Reading an Antibody Interface on a Lar Family Protein

The target is a restriction alleviation protein of the Lar family: MNYEPVPQLKPCPFCGKTPMMKWSLDKPIIECANRKCEIQPSTFLHVTTDNARKLASIWNKRKEDE
The starting antibody Fv, heavy chain (HC) and light chain (LC), each numbered sequentially: VH: QVQLVQSGAEVKKPGASVKVSCKASGYTLRRAQIHWVRQAPGQGLEWIGEFLPAFRVANYNEKFKSKATMTVDTSTNTAYMELSSLRSEDTAVYYCASEWLVSRGGTKRYWGQGTLVTVSS VL: DIQMTQSPSSLSASVGDRVTITCSASSSDGIFYWYQQKPGKAPKLLIYDADILQSGVPSRFSGSGSGTDYTFTISSLQPEDIATYYCQQQANPSSTFGQGTKVEIK

Modelled complex:
């Protein structure tokens, strides 16, 4: 059983640091873990536990790139 | 009470493989981030890799990506690391570590007691 | 790929002395941790995210820094602080430990 690489995550758009994959209760999220970031944005969206690429694509989406 | 208990010491010949186990109690490894770290005698800590079972993703230190294979058996709550093609320079204490990845919680990282793997002719 | 330089590699100080250990990373990306390791034991996390003390860790331990340069301080060295100390930077896709600093009492 082969695991995929951890997906590449764009830097936090507010502080420039790489975010982390975490859990909020039973929901997987990506969040900025930099305590010095004044915003610390996170995803709190519909996510399946087996779809790391979809979670990454949600975090990586930038309005200007659409 | 959270605890990581690793398998016992191993003595292997060059060219062999070894599989080190790391059994967790007190929390599920499914939602954890699991790390493997080694320490050769008298040397510093060296990161081997990390994996996140529920996300089915892993990163390996480039040095180890062809030598180490990390897996988890969620039914037994046990993480494994297999090392292949052992050489004398692979002699080290191998540690597992894990953290339950909780949003906005402080990071608690739990360490196993270590497993000595000795590779000698 | 992150290069990590920890210094000094060893030091000898008297009880009560202020001890300072530094780590410099080749990149400002990631989260910094500091560990204490005593002989025959697994590493113990003392400080996460550069400056946050773990629960139960004495207040004489502290961390500071940002960007590429980080500092770990023991404000008043105690005999039980004899150990090797490591920094670690964790940044997807990799993680790197410093080389370690062996602290001794003279």
């Amino acid at each position: 059983m082969n695991y995929e690489p951890v997906p590449q995550l764009k830097p936090c758009p507010f502080c420039g640091k790489t975010p982390m994959m975490k859990w909020s209760l039973d929901k997987p999220i990506i969040e900025c873990a930099n305590r010095k970031c004044e915003i610390q944005p996170s995803t709190f969206l519909h996510v399946t536990t087996d779809n790391a690429r979809k979670l990454a694509s949600i975090w990586n989406k930038r309005k200007e790139d659409e | 009470q959270v605890q990581l208990v690793q398998s016992g010491a191993e003595v292997k010949k060059p060219g062999a493989s070894v599989k080190v186990s790391c059994k967790a109690s007190g929390y599920t490894l499914r939602r954890a981030q699991i790390h493997w770290v080694r320490q050769a005698p008298g040397q510093g800590l060296e990161w081997i890799g990390e994996f996140l079972p529920a996300f089915r993703v892993a990163n390996y230190n480039e040095k180890f990506k062809s030598k180490a294979t990390m897996t988890v058996d969620t039914s037994t709550n046990t993480a494994y690391m297999e090392l292949s093609s052992l050489r004398s320079e692979d002699t080290a204490v191998y540690y597992c570590a894990s953290e339950w990845l909780v949003s906005r919680g402080g990071t608690k990282r739990y360490w196993g007691q270590g497993t000595l793997v000795t590779v000698s002719s | 790929d992150i290069q990590m330089t920890q210094s000094p590699s060893s030091l000898s100080a008297s009880v009560g002395d202020r001890v300072t250990i530094t780590c410099s990373a080749s990149s400002s990306d990631g989260i910094f941790y500091w560990y204490q390791q005593k002989p025959g034991k697994a590493p113990k996390l003392l400080i996460y995210d550069a400056d946050i003390l773990q629960s139960g860790v004495p207040s004489r331990f502290s961390g500071s820094g940002s960007g590429t340069d980080y500092t770990f301080t023991i404000s008043s060295l105690q005999p039980e602080d004899i150990a090797t100390y490591y920094c670690q930077q964790q940044a997807n896709p990799s993680s790197t430990f410093g080389q370690g600093t062996k602290v001794e009492i003279k």
The structures and outcomes below are all a prediction model's view of the interface, not laboratory findings.

What happens when HC Ala58Val, in CDR-H2, is combined with LC Asp29Glu and LC Ile31Val, both in CDR-L1? The step is predicted to be severely damaging, so the starting design remains the running best. There, HC Ala58 shares backbone hydrogen bonds with target Glu4 and Val6, LC Asp29 hydrogen-bonds to target Thr18, and LC Ile31 rests on target Met20. With the replacements, the model can no longer place the antibody with confidence. No new contacts can be read, and nothing shows which replacement matters most.

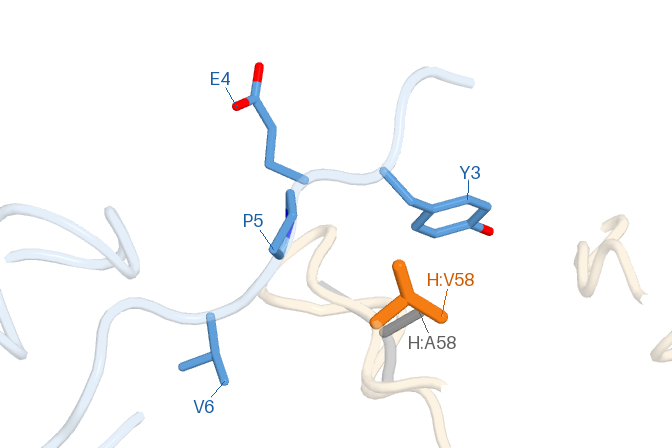
HC Ala58Val near target Tyr3, Glu4, Pro5 and Val6, with the old side chain in gray, the new one in orange and the target's residues in blue. The close-ups each come from a single predicted structure, whose polar contacts are dashed; some don't hold up in repeat predictions, and the text doesn't count them.

Can HC Arg31Ile, in CDR-H1, be paired with LC Ser28Pro, in CDR-L1? The pair is predicted to be tolerated, with essentially no change, and is not carried forward. HC Arg31 lies against target Trp23, and Ile31 does the same. LC Ser28 gives up its backbone hydrogen bond to target Lys17 when it becomes Pro, and HC Phe55 loses its contact with target Leu55. Perhaps a nonpolar side chain suits the aromatic Trp23 about as well as Arg does.

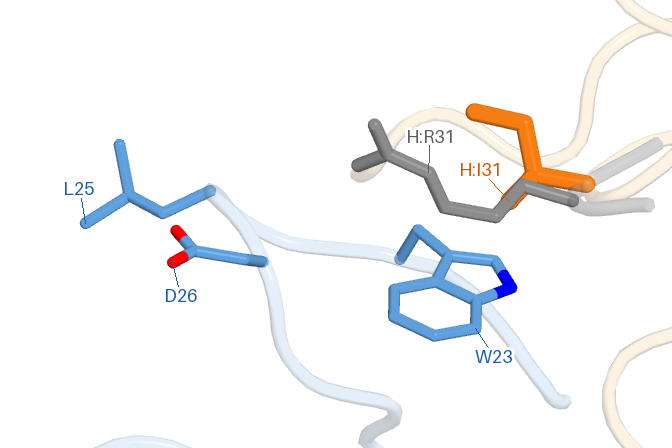
HC Arg31Ile beside target Trp23, Leu25 and Asp26.

How does the interface take HC Asn59Trp in CDR-H2, HC Arg104Gln in CDR-H3 and LC Ile52Leu in CDR-L2? This step comes out far behind in the prediction, and the running best stands. HC Asn59 uses its side chain to hydrogen-bond to the backbone of target Val6. HC Arg104 makes only slight contact with target Glu31 and Gln40, while LC Ile52 packs against target Arg35. Afterward the model offers no trustworthy placement. One possible reason is bulk, since Trp is much larger than Asn, but the three replacements cannot be separated.

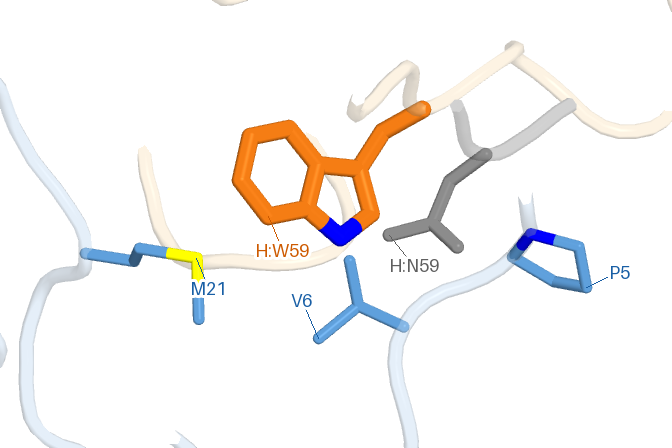
HC Asn59Trp with target Pro5, Val6 and Met21.

What if HC Arg31Met comes with two CDR-H2 replacements, HC Leu52Tyr and HC Asn59Ile? A large predicted loss follows, and none of the three is kept. Before the step, HC Arg31 covers target Trp23, HC Leu52 sits on target Met21, and HC Asn59 bonds to the backbone of target Val6. The model then loses its confident view of the complex. Ile cannot form the side-chain hydrogen bond that Asn makes, which may contribute, though blame cannot be assigned to one position.

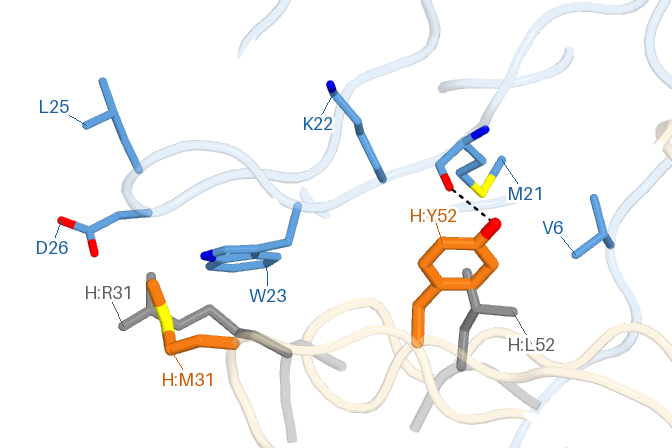
HC Arg31Met and HC Leu52Tyr near target Val6, Met21, Lys22, Trp23, Leu25 and Asp26.

Does HC Leu101Pro, a single replacement in CDR-H3, help or hurt? It is predicted to boost binding, and Pro101 joins the running best. Leu101 packs against target Lys22, whereas Pro101 only grazes target Trp23. The listed contacts therefore shrink, and they do not explain the gain.

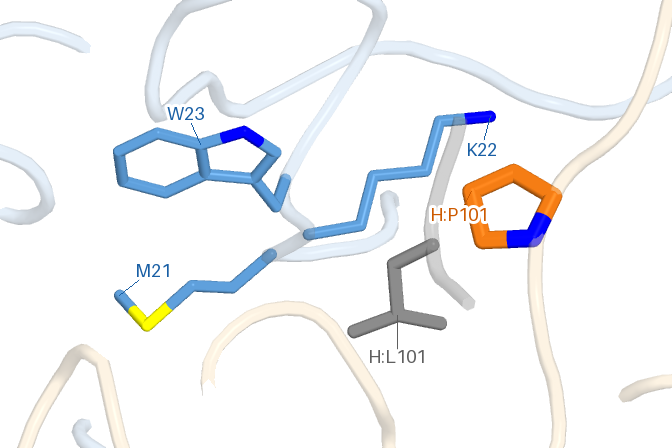
HC Leu101Pro near target Met21, Lys22 and Trp23.

Would slightly larger side chains work at two neighbors in CDR-H2, HC Val57Ile and HC Ala58Thr? Together they are predicted to be very harmful, and the running best does not change. In it, HC Val57 touches target Glu4, Pro5 and Val6, while HC Ala58 packs on target Tyr3 and keeps its backbone bonds to Glu4 and Val6. The replacements leave no reliable pose. Crowding around position 57 is one possibility, but this step does not isolate it.

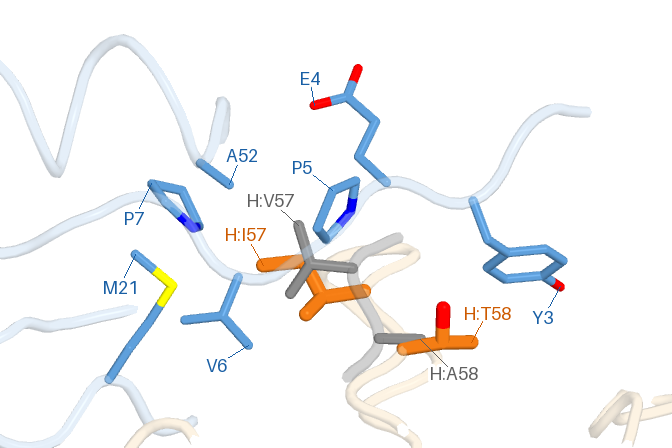
HC Val57Ile and HC Ala58Thr with target Tyr3, Glu4, Pro5, Val6, Pro7, Met21 and Ala52.

What of going smaller, with HC Ala58Gly, alongside LC Asp51Tyr and LC Ile52Leu in CDR-L2? The prediction is a loss, and these replacements are dropped. HC Gly58 keeps the backbone bonds but no longer packs on target Tyr3. LC Asp51 trades its salt bridge with target Arg35 for Tyr packing on target Lys36, while Leu52 still contacts Arg35 as Ile52 did. Losing a negative charge beside Arg35 may be part of the cost.

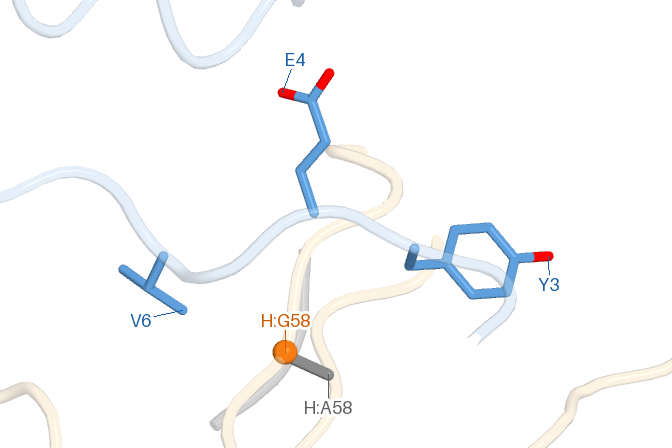
HC Ala58Gly with target Tyr3, Glu4 and Val6.

Can three HC loops change at once, with Arg30Gly in CDR-H1, Ala54Val in CDR-H2 and Pro101Ser in CDR-H3? The step is predicted to be harmless but no improvement, so the running best keeps its own residues. HC Arg30 forms a salt bridge with target Asp50, which Gly30 cannot. Val54 adds contact with Asp50 to the existing contact with target Trp23, and Ser101 hydrogen-bonds to target Lys22. These additions may offset the lost charge pair.

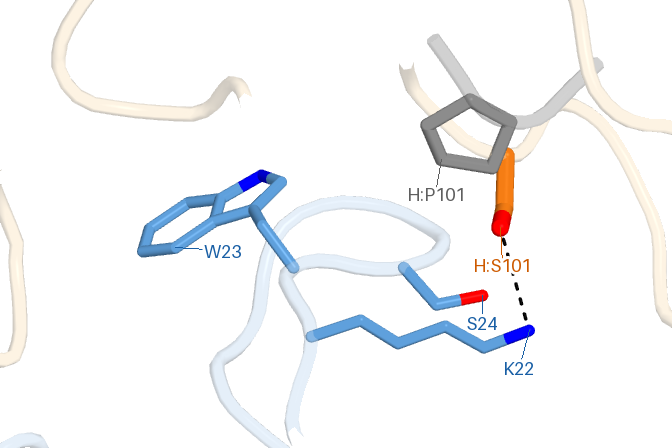
HC Pro101Ser near target Lys22, Trp23 and Ser24.

How do HC Arg31Met, HC Ala54Gly and HC Ala58Thr fare as a set? They come out ahead in the prediction, and all three enter the running best. Met31 covers target Trp23 and also reaches Asp26. Gly54 touches Trp23 and Asp50 only lightly, while Thr58 retains both the Tyr3 packing and the backbone bonds of Ala58. HC Phe55 gains contact with Trp23, although HC Asn59 and LC Asn92 lose hydrogen bonds to the target's backbone. Nonpolar Met against aromatic Trp23 may help, but the gain belongs to the set.

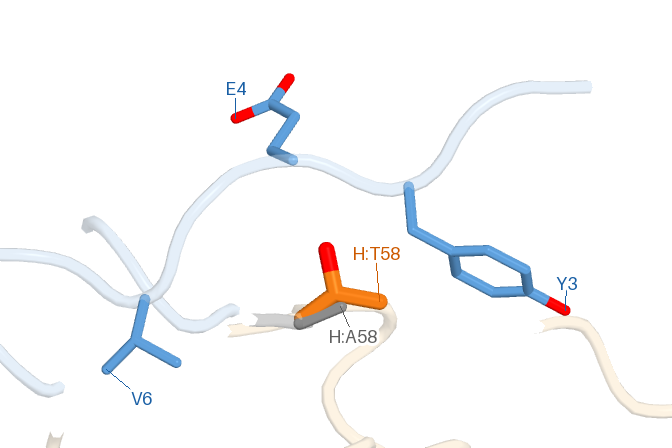
HC Ala58Thr with target Tyr3, Glu4 and Val6.

Is there room to vary HC Met31Val, LC Asp29Glu and LC Asp51Val? This trio is predicted to diminish binding, and it is set aside. Val31 stays on target Trp23 but leaves Asp26. Glu29 keeps a backbone bond with target Thr18 without the side-chain bonds of Asp29. Val51 loses the salt bridge with target Arg35, and nearby LC Asp49 loses one too. Less negative charge facing Arg35 is a plausible cause, though not an isolated one.

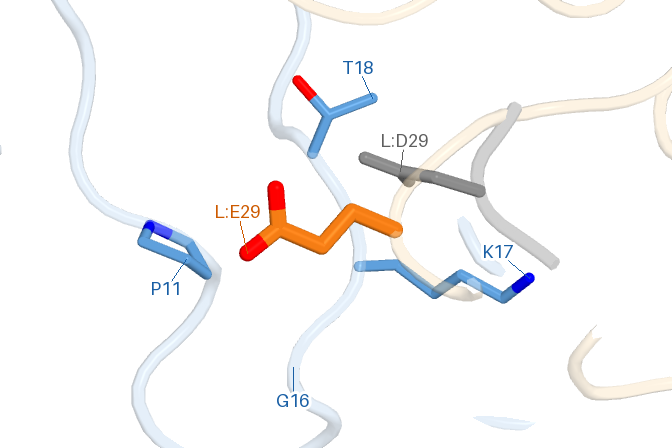
LC Asp29Glu with target Pro11, Gly16, Lys17 and Thr18.

What follows from HC Phe55Glu in CDR-H2, LC Asp51Arg in CDR-L2 and LC Asn92Gln in CDR-L3? The step is predicted to be drastically damaging, and the running best holds. HC Phe55 is surrounded by target Met21, Lys22, Trp23, Pro28, Asp50, Ala52 and Leu55. LC Asp51 pairs with target Arg35, while LC Asn92 has only passing contacts. No dependable pose survives. A charged Glu is probably a poor substitute for Phe in that largely nonpolar pocket, but the other two replacements may also contribute.

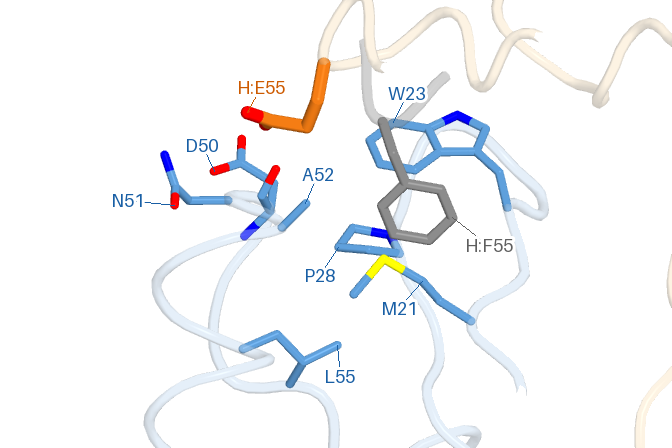
HC Phe55Glu with target Met21, Trp23, Pro28, Asp50, Asn51, Ala52 and Leu55.

Are HC Arg56Asn and LC Asp29Lys acceptable partners? They come out behind in the prediction, and neither is adopted. HC Asn56 preserves Arg56's packing on target Tyr3 and its backbone bond with Glu4. LC Lys29 still bonds to target Thr18 through its backbone, but the side-chain bonds of Asp29 disappear, as does the salt bridge between LC Asp49 and target Arg35. Placing a positive charge near target Lys17 may be unfavorable.

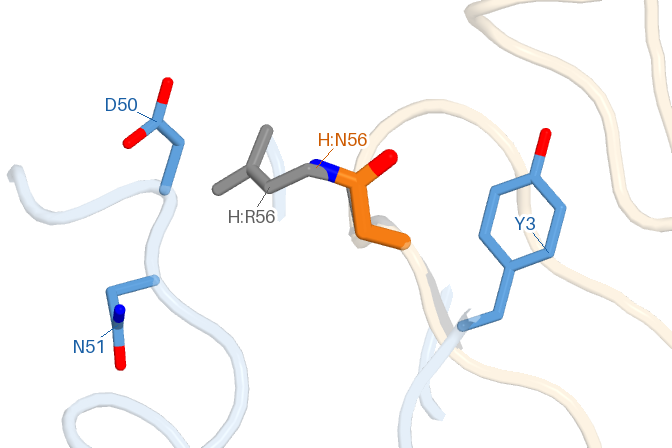
HC Arg56Asn with target Tyr3, Asp50 and Asn51.

Can two positions without steady target contacts be put to work, through HC Gly106Asp in CDR-H3 and LC Gln90Tyr in CDR-L3? The answer is a predicted gain, and both replacements are carried forward. HC Asp106 forms a salt bridge with target Arg35, and LC Tyr90 packs on target Thr18 and Met20. Meanwhile HC Arg104 exchanges a salt bridge with target Glu31 for packing on Phe44. The opposite charges of Asp106 and Arg35 offer a likely reason, but the two replacements are not tested apart.

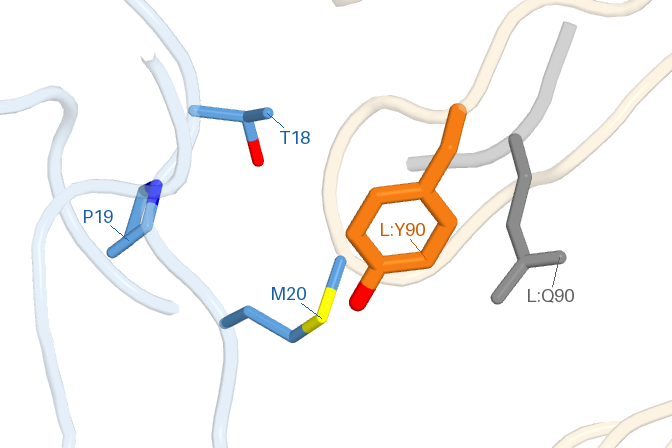
LC Gln90Tyr with target Thr18, Pro19 and Met20.

Does the exact shape of a nonpolar side chain matter at LC Ile31Leu, in CDR-L1? Alone, this replacement is predicted to make hardly any difference, and Ile31 stays. Leu31 remains on target Thr18 but leaves Ala33. HC Arg104 returns to target Glu31 and gives up Phe44, while HC Gly105 loses its backbone bond to target Ser24. Ile and Leu are alike in size and polarity, which probably explains the small effect.

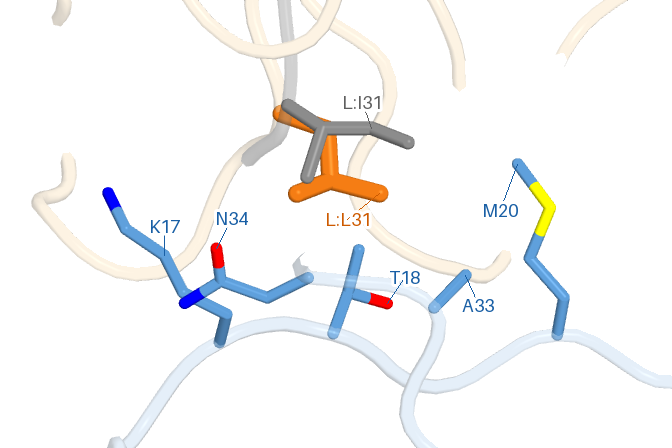
LC Ile31Leu near target Lys17, Thr18, Met20, Ala33 and Asn34.

What does HC Phe55Gln do when nothing else is replaced? It brings a large predicted loss, and Phe55 stays. Of Phe55's many contacts, Gln55 keeps only target Pro28. The salt bridge between HC Asp106 and target Arg35 also disappears. The likely reason is that polar Gln lacks the aromatic surface that Phe offers to this nonpolar patch.

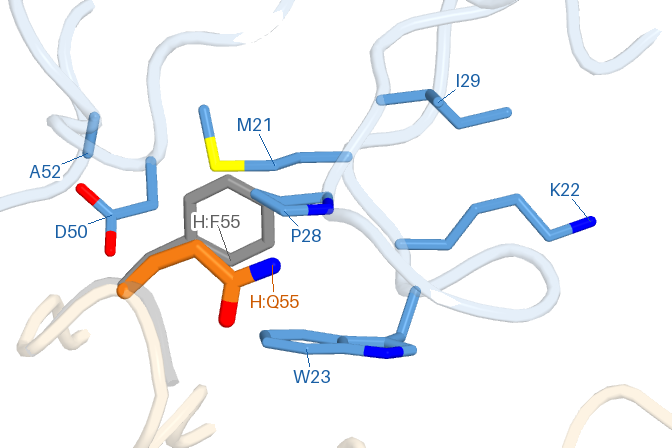
HC Phe55Gln with target Met21, Lys22, Trp23, Pro28, Ile29, Asp50 and Ala52.

Is HC Leu52Ile, also alone and in CDR-H2, as mild as it looks? It is predicted to be highly damaging, and Leu52 is retained. Ile52 still packs on target Met21, as Leu52 does. Elsewhere, HC Val57 loses target Glu4 and LC Pro93 loses target Val6. The two side chains match in size and polarity, so these contacts do not account for such a large effect.

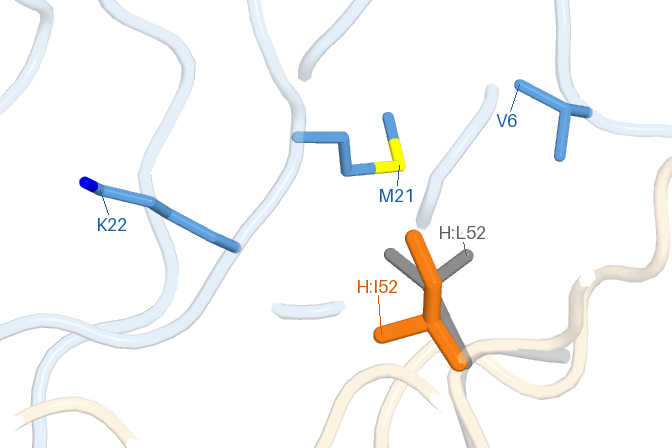
HC Leu52Ile with target Val6, Met21 and Lys22.

What happens with HC Arg30Lys, LC Asp51Ala and LC Asn92Gly together? The combination is predicted to weaken binding greatly, and the running best is unchanged. HC Lys30 lacks Arg30's salt bridge with target Asp50 and barely meets Trp23. LC Ala51 loses the salt bridge that Asp51 now makes with target Lys36. LC Gly92 gives up contacts with target Leu9 and Thr18. Ala and Gly offer neither charge nor polar side chains, which may explain part of the loss.

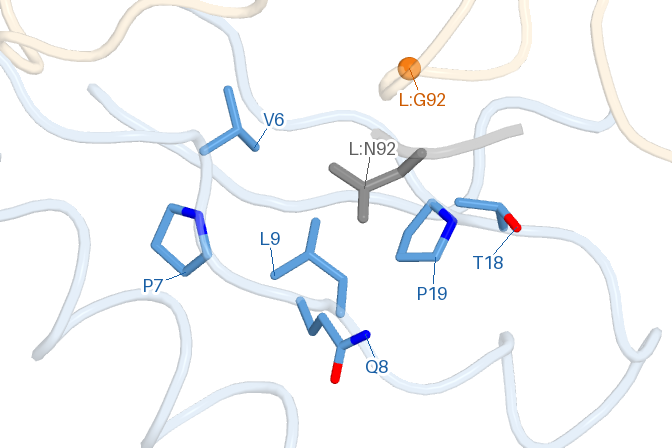
LC Asn92Gly with target Val6, Pro7, Gln8, Leu9, Thr18 and Pro19.

The overall best design carries HC Arg31Met, Ala54Gly, Ala58Thr, Leu101Pro and Gly106Asp, plus LC Gln90Tyr, and is predicted to bind far better than the start: VH: QVQLVQSGAEVKKPGASVKVSCKASGYTLRMAQIHWVRQAPGQGLEWIGEFLPGFRVTNYNEKFKSKATMTVDTSTNTAYMELSSLRSEDTAVYYCASEWPVSRGDTKRYWGQGTLVTVSS VL: DIQMTQSPSSLSASVGDRVTITCSASSSDGIFYWYQQKPGKAPKLLIYDADILQSGVPSRFSGSGSGTDYTFTISSLQPEDIATYYCQQYANPSSTFGQGTKVEIK

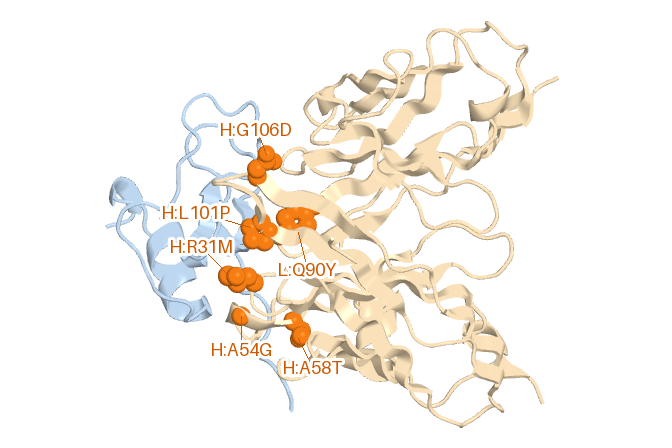
The whole final complex, with the target in pale blue, the binder in pale orange and the side chains that differ from the start as orange spheres.

What this target wants, as far as the predictions show, is first an aromatic, nonpolar anchor in CDR-H2. HC Phe55 fills the patch around target Met21, Trp23, Pro28, Ala52 and Leu55, and polar Gln alone is enough to spoil it. HC Leu52 on Met21 is just as sensitive, since even Ile is strongly disfavored.

The predictions also favor a nonpolar residue at HC 31 against Trp23, with Met in the best design, although Met, Ile and Val were only tried in combinations. At HC 58, Thr appears in both a winning and a losing set, so its neighbors matter. Pro at HC 101 is favored over Leu on its own evidence.

Around target Arg35 and Lys36, negative charge looks useful: LC Asp49, LC Asp51 and HC Asp106 all pair there. Every set that replaces LC Asp51 loses, as does every set that replaces LC Asp29 beside Thr18, though none isolates either position. LC Tyr90 adds an aromatic contact with Thr18 and Met20, while LC 31 accepts Ile or Leu.

The designs to avoid, on these predictions, put polar or charged groups at HC 55, alter HC Leu52, or strip acidic residues from the side facing Arg35 and Lys36. Caution also suits HC Asn59 and LC Asn92, whose replacements appear only in losing combinations.